The starting design was a 126-residue nanobody set against a bacterial XRE family transcriptional regulator.

Target sequence: MAVTYNRDQIRAALAITDPAVSSFLDLQTGNVVSITEGDQSPANQELSVLIMKSYGDRFRYIPGGNPAADDAAVSAWLENEGLT

Starting nanobody: QVQLVESGGGLVQPGGSLRLSCAASGFTFSKNIMNWVRQPPGKGLEWVSGISGSGNVTTYADSVEGRFTIIRDNDKKMVYLQMTSLKTEDTAVYYCAKDMISLARLLDGGDGRFSEGQGTQVTVSS

Modelled complex:
């Protein structure tokens, strides 16, 4: 059974311009998760630990900084990551 | 500009100890998660340890937990990795990474050329 990636969430992550926010595709769920640098909340810290420990196999970094990101940008990122 | 300089590596016998240092400049050090990553010979990169900006949360890869301690000194802009009970499988070049984005880029790149620092060699050999 193939995991379906949430393209709207990926597009939104590509469009994030806040340099404190980093976003990751969770390959197990197909959903995007984000953490904020300096956020001391337990949820942010626990997610950060999970991402560090499971990077590569479960999580893939989604670069931000493209506020005009569209569906073609999502497709290009997925192809570059080998997830198509 | 961001600079990270790793030092303190060397040749030690199994069971020995070393303390690695990472000197940081060019960013707001106390707000950044800091990480140690290593590259064993002929292998890909492996995350080792992370520490929150305040230093109050530390985390470790299972393979090093109980033997390694990550420490930071925000006044001196330094991160340390205190290694004890060293094993031959700890042999690697060790790099520090300044946040989750830099960590991801380093791990995605797959070798130390994507690190902001030059790394420091740790060799554990009997």
């Amino acid at each position: 059974m193939a995991v379906t990636y949430n393209r709207d969430q990926i597009r939104a992550a590509l469009a994030i311009t806040d340099p404190a926010v980093s976003s990751f595709l969770d390959l197990q769920t197909g959903n995007v998760v984000s953490i904020t640098e300096g956020d001391q909340s337990p949820a942010n810290q626990e997610l950060s630990v999970l991402i560090m420990k499971s990077y590569g196999d479960r999580f893939r970094y989604i670069p931000g900084g493209n506020p005009a990101a569209d569906d073609a940008a999502v497709s290009a990122w997925l192809e570059n990551e080998g997830l198509t | 500009q961001v600079q990270l300089v790793e030092s303190g590596g060397g040749l030690v016998q199994p069971g020995g100890s070393l303390r690695l240092s990472c000197a940081a400049s060019g960013f707001t050090f106390s707000k950044n998660i800091m990480n140690w990553v290593r590259q064993p010979p002929g292998k890909g990169l492996e995350w080792v340890s992370g520490i929150s900006g305040s230093g109050n949360v530390t985390t470790y890869a299972d393979s090093v937990e109980g033997r390694f301690t990550i420490i930071r000194d925000n006044d001196k802009k330094m991160v340390y990795l205190q290694m004890t009970s060293l094993k031959t499988e700890d042999t690697a070049v060790y790099y520090c990474a300044k946040d989750m984005i830099s960590l991801a880029r380093l791990l995605d790149g797959g070798d130390g050329r994507f690190s902001e620092g030059q790394g420091t060699q740790v060799t554990v050999s009997s």

Every structure and binding outcome here was predicted computationally, and none was measured. Residues are numbered sequentially along each chain, not by an antibody scheme.

The nanobody sat along a target helix and the strands beside it. Binder M100 lay in a hydrophobic patch formed by target F24, I35, I51 and M52, while binder I33, W47, V57 and T59 lined the helix. Binder I101, A104, L107 and D108 covered the area around target Y55 and Y61, and binder D62 formed a salt bridge with target K53. All mutations below were made in the binder.

The first variant, I33Y+S54N, changed an isoleucine resting on target E37 and M52 and a serine that grazed target Q40. The predicted interaction suffered. N54 hydrogen-bonded to Q40, but Y33 stopped packing on E37, although the backbone hydrogen bond to it survived. The lost packing may have outweighed the new bond.

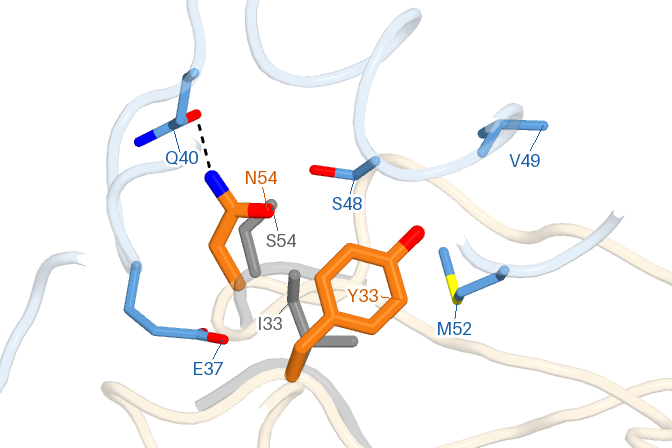
I33Y+S54N, with old side chains in gray, new ones in orange, and target E37, Q40, S48, V49 and M52 in blue. Only one of the repeated predictions is pictured each time, with dashes for its possible hydrogen bonds; the description keeps to bonds found in a majority of the models.

N32Y+T59I altered an asparagine at the edge of target E37 and a threonine lying against target V49 and M52. Predicted affinity decreased. The complex could not be modelled reliably, so no contacts explained the loss, and neither mutation could be singled out.

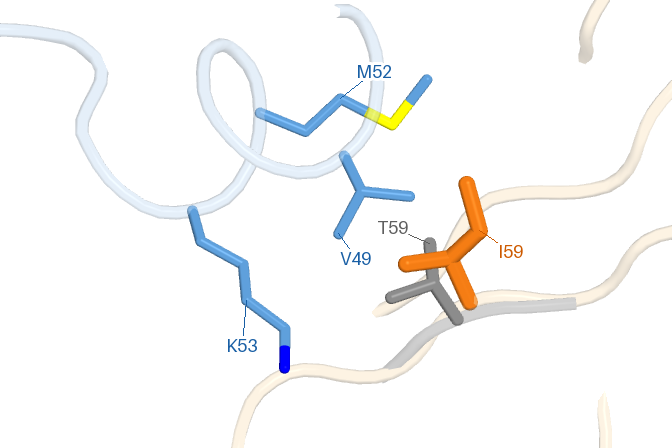
T59I beside target V49, M52 and K53.

S54D+M100L replaced the serine near target Q40 and the methionine in the hydrophobic patch. One would expect this variant to bind more tightly than the starting design, and it became the running best. D54 packed against Q40, while L100 touched target F24, I35, S48 and M52. Leucine is hydrophobic like methionine but less flexible, which may have suited the patch, though either mutation could have supplied the gain.

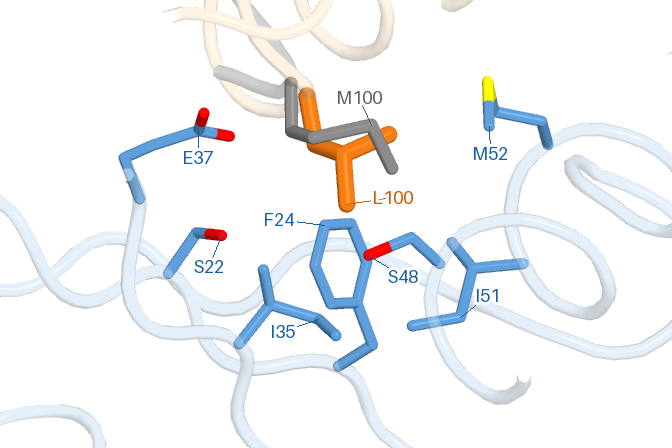
M100L among target F24, I35, S48, I51 and M52.

In K31T+A104R, the original lysine shared a backbone hydrogen bond with target G38, and the alanine sat against target Y55 and Y61. This form was predicted to grip the target much less tightly. No dependable pose emerged. A long, charged arginine may not have fitted where a methyl group had been, but K31T could also have contributed.

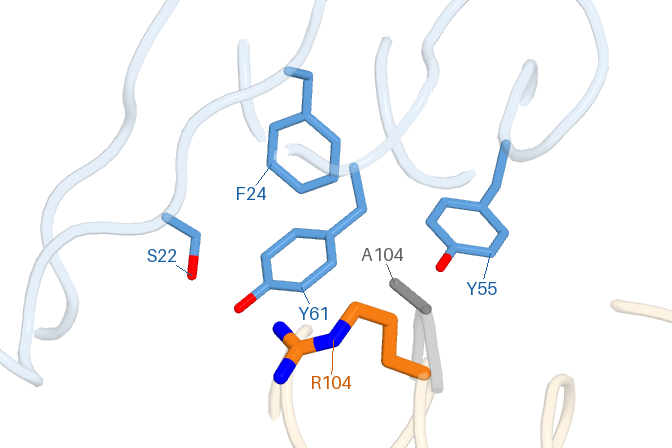
A104R with target S22, F24, Y55 and Y61.

I33W changed only the isoleucine, which by then packed on target M52 and bonded through its backbone to target E37. Computed affinity increased relative to the running best, and the mutation was carried forward. W33 spread across target Q45, S48, V49 and M52, suggesting that the broad indole covered the helix better. Binder N32 and D54 also gained hydrogen bonds to target E37 and Q40, respectively, although the salt bridge from binder D62 was lost.

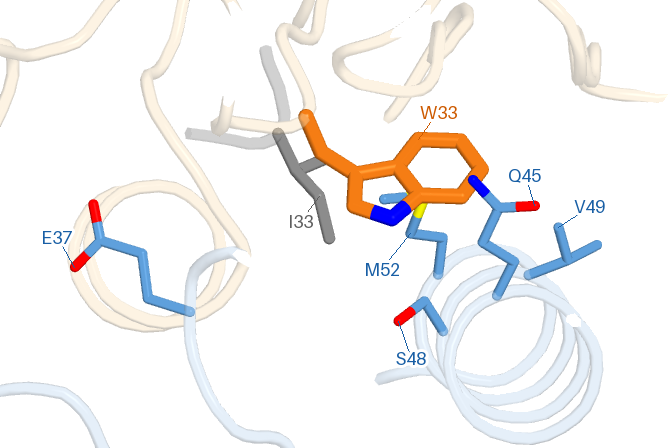
I33W against target E37, Q45, S48, V49 and M52.

D99F removed a negative charge lying close to another, that of target E37. In predicted binding, it made the binder far inferior to the running best. F99 reached target I35 and M52, but the pose shifted and binder L100 came away from target F24, S48 and I51. Unseating that leucine probably cost more than any relief of repulsion repaid.

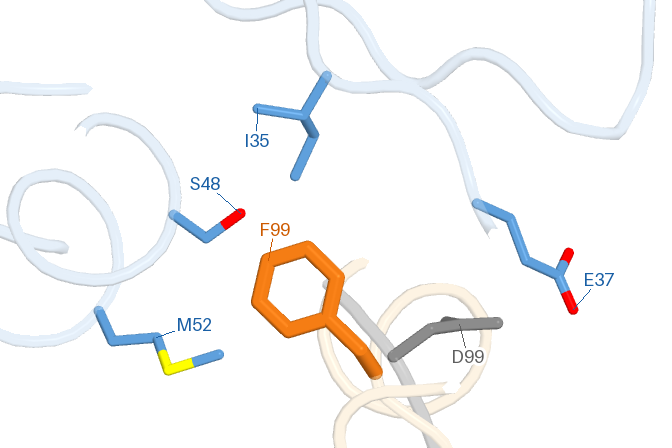
D99F near target I35, E37, S48 and M52.

W33F put a smaller aromatic ring in place of the tryptophan spanning the target helix. The modelled interaction suffered. F33 retained target S48 and M52 but no longer reached Q45 or V49, implying that the extent of the ring mattered and that aromatic character alone was not enough.

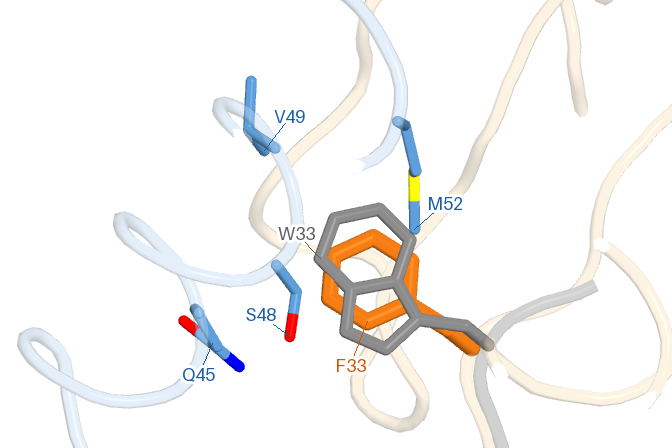
W33F alongside target Q45, S48, V49 and M52.

G53R+D99G changed a glycine that brushed target Q40 and the aspartate near target E37. Predicted affinity fell sharply. R53 hydrogen-bonded to the backbone of target G38, but G99 made no lasting contact, and binder N32 and D54 lost their hydrogen bonds to E37 and Q40. Added bulk in one binder loop, or added flexibility in the other, may have disturbed the fit.

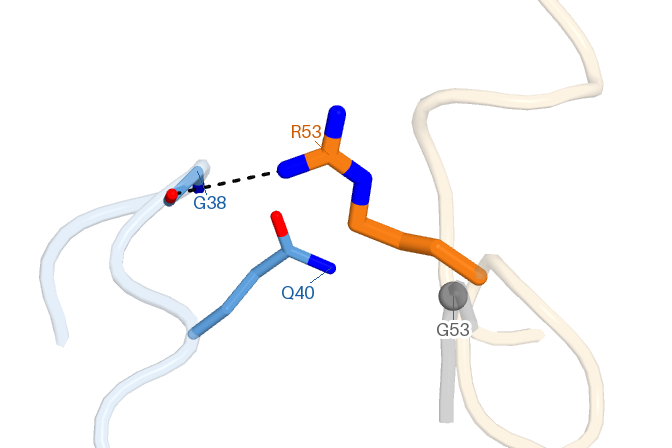
G53R next to target G38 and Q40.

W33R+I101T replaced the tryptophan on the helix and an isoleucine touching target S22 and Y61. One would expect this variant to bind far more weakly than the running best. Its placement on the target was uncertain. Both mutations traded hydrophobic surface for polar groups, and losing the indole was a plausible part of the cost.

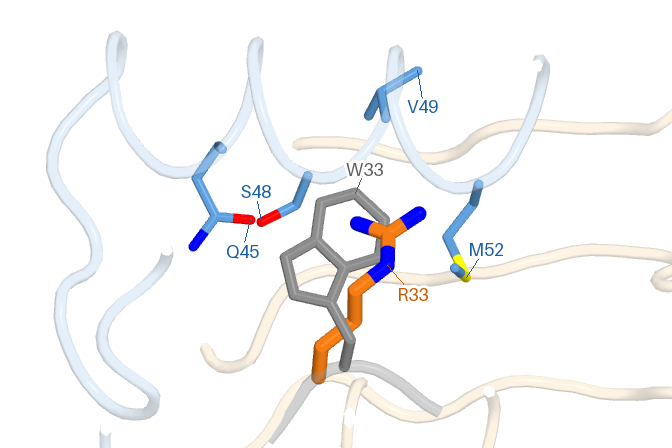
W33R with target Q45, S48, V49 and M52.

D54T+L100G altered the aspartate held against target Q40 and the leucine in the hydrophobic patch. This form was predicted to grip much less tightly. It yielded no trustworthy pose, but glycine has no side chain and presumably left the patch unfilled. The effect of D54T could not be separated.

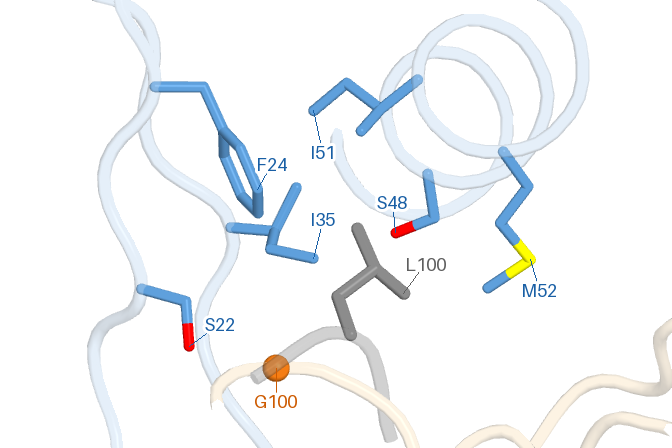
L100G amid target F24, I35, S48, I51 and M52.

R105F replaced an arginine that had no consistent contact with the target. Computed affinity roughly matched the running best, which stayed as it was. F105 found no steady partner either, which probably explained the tolerance. Binder D54 lost its backbone hydrogen bond to target Q40 at little apparent cost.

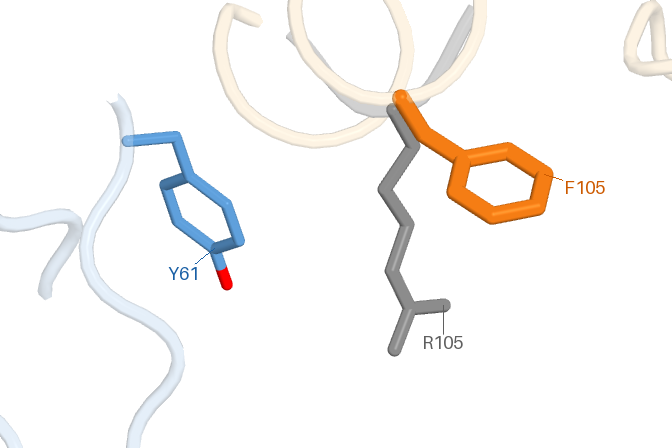
R105F and target Y61.

N32Y+I101A changed an asparagine that packed on and hydrogen-bonded to target E37, along with the isoleucine on target S22 and Y61. In predicted binding, the pair made the binder superior to the running best, and both mutations were kept. Y32 packed on E37 without the hydrogen bond, and A101 retained only Y61. Binder K31 and D99 gained packing on E37, and the backbone of binder W33 bonded to it, so the loops may have settled more closely around that glutamate. Since N32Y had also appeared in a variant predicted to bind more weakly, its partner mutation evidently mattered.

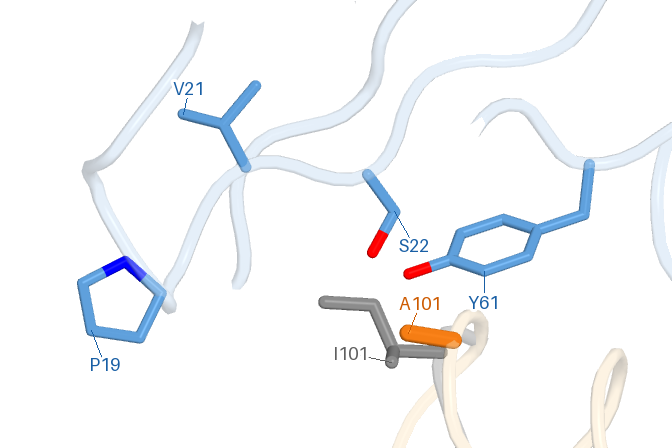
I101A near target P19, V21, S22 and Y61.

L100F+R105H replaced the leucine in the patch and an arginine that now leaned on target Y61. The predicted interaction suffered. F100 kept most of the patch but exchanged target I51 for packing on E37, H105 had no steady contact, and binder W33 lost target Q45 and V49. The larger ring may have nudged the tryptophan off part of the helix, though R105H could have shared the blame.

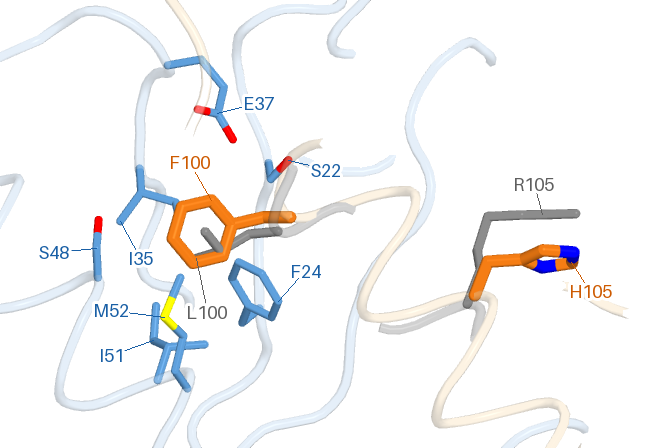
L100F+R105H with target F24, I35, E37, I51 and M52.

Y32A+D108G trimmed the tyrosine on target E37 and an aspartate that both touched and hydrogen-bonded to target Y55. Modelled affinity decreased greatly. A32 scarcely reached E37, binder K31 stopped packing on it, and G108 lost hold of Y55. Giving up contacts in separate parts of the interface probably accounted for the size of the drop.

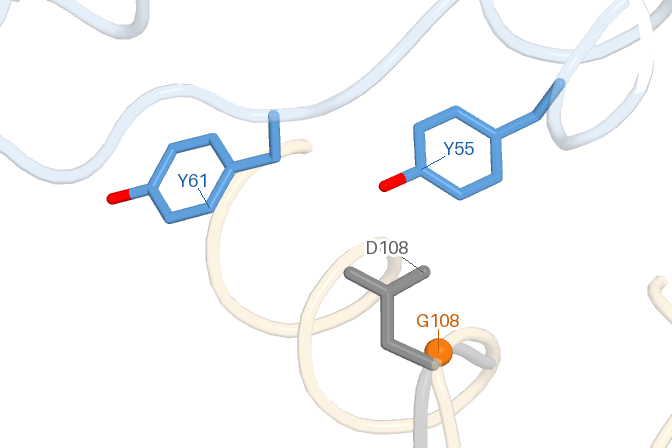
D108G beside target Y55 and Y61.

K31S+D108N changed the lysine contacting target E37 and G38 and the same aspartate on target Y55. One would expect this variant to bind about as tightly as the running best, and it was not adopted. N108 preserved both the packing and the hydrogen bond, suggesting that Y55 did not need a charged partner. S31 only skimmed target G38 and Q40, but new backbone hydrogen bonds from binder S30 and D54 to Q40 may have compensated.

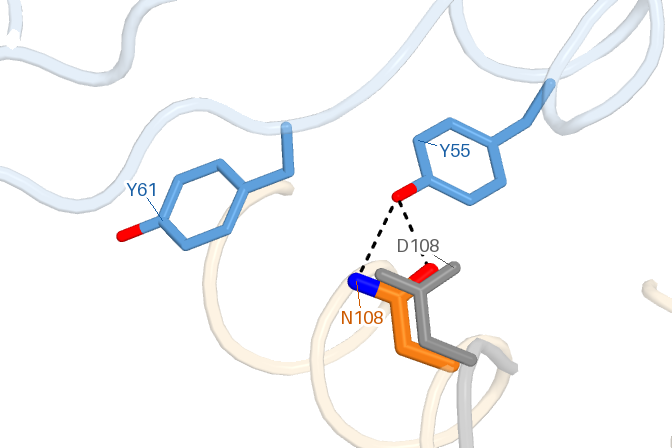
D108N beside target Y55 and Y61.

L100G+R105L changed the leucine filling the patch and the arginine on target Y61. This form was predicted to grip far less tightly. L105 still touched Y61, but G100 made only glancing contact with target I35. The pose shifted, and binder W33 lost target S48 and its bond to E37. A new salt bridge from binder K98 to E37 apparently could not offset the emptied patch.

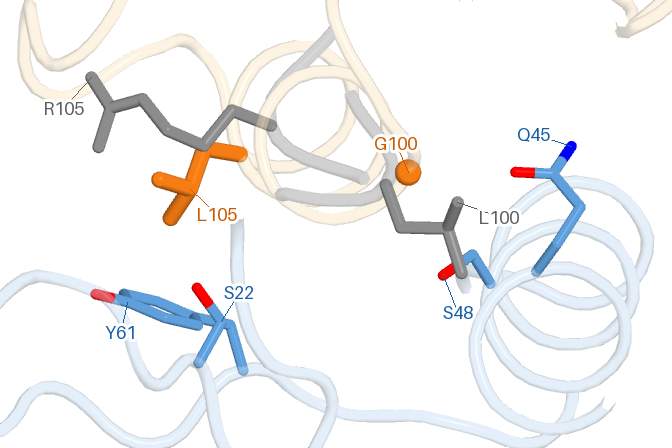
L100G+R105L, with the old binder laid onto the new pose, near target S22, Q45, S48 and Y61.

Y32V+A104L replaced the tyrosine on target E37 and the alanine against target Y55 and Y61. Computed affinity dropped steeply relative to the running best. V32 still touched E37, although binder K31 no longer packed there. L104 kept Y55 but traded Y61 for target F24, while binder L100 lost F24 and I51. As with arginine earlier, bulk at position 104 may have crowded the interface, but neither substitution was tested alone.

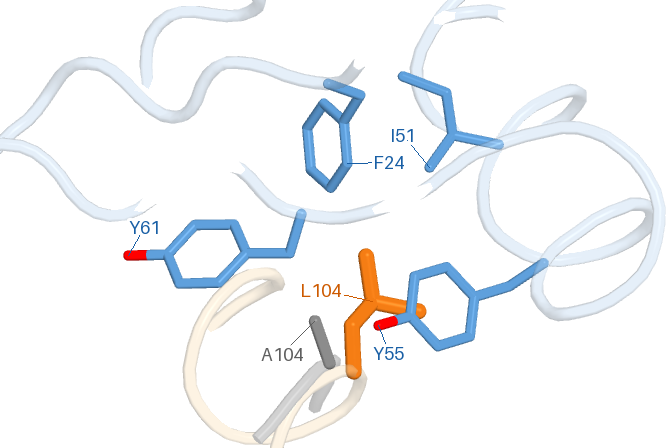
A104L among target F24, I51, Y55 and Y61.

S52N lengthened a serine that just reached target Q45. In predicted binding, it left the binder on par with the running best, and it was not retained. N52 packed on Q45 while binder V57 lost that contact, so one interaction seemingly replaced another.

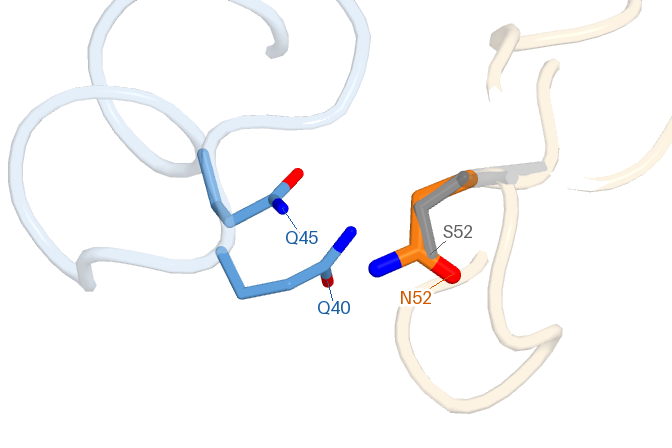
S52N near target Q40 and Q45.

The best design overall carried N32Y+I33W+S54D+M100L+I101A. It had a confidently modelled interface and was predicted to bind far better than the starting nanobody.

Final sequence: QVQLVESGGGLVQPGGSLRLSCAASGFTFSKYWMNWVRQPPGKGLEWVSGISGDGNVTTYADSVEGRFTIIRDNDKKMVYLQMTSLKTEDTAVYYCAKDLASLARLLDGGDGRFSEGQGTQVTVSS

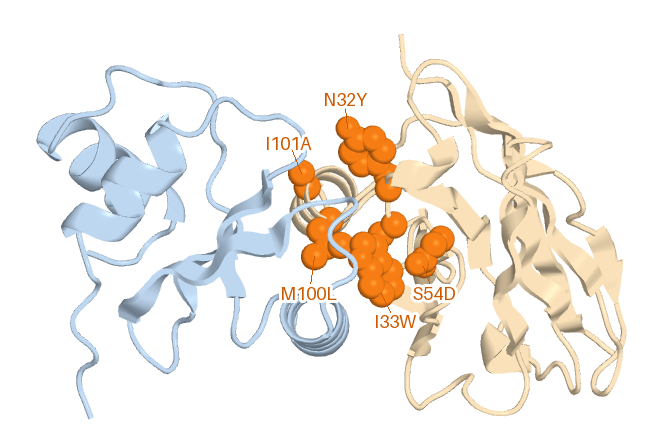
The whole final complex, with the target in pale blue, the binder in pale orange, and side chains that differ from the start as orange spheres.

Against this target, the predictions favored a hydrophobic center built on binder positions 33 and 100. Tryptophan at 33, covering the target helix from Q45 to M52, had the clearest support, since it outperformed both isoleucine and phenylalanine in single mutations. Leucine at 100 appeared to suit the patch of target F24, I35, I51 and M52, whereas variants carrying glycine or phenylalanine there fared worse.

Around that center, the favored binder placed Y32 and D99 against target E37, D54 against target Q40, and small side chains at 101 and 104 beside target Y61. At binder position 108, either aspartate or asparagine supplied a hydrogen bond to target Y55. Most of these preferences came from paired mutations and were therefore less certain. Binder positions 52 and 105 each tolerated a substitution without benefit. The predictions argued against shrinking or charging position 33, emptying position 100, enlarging position 104, and replacing D99 merely because it lay near a like charge. New contacts generally did not pay when they displaced W33 or L100.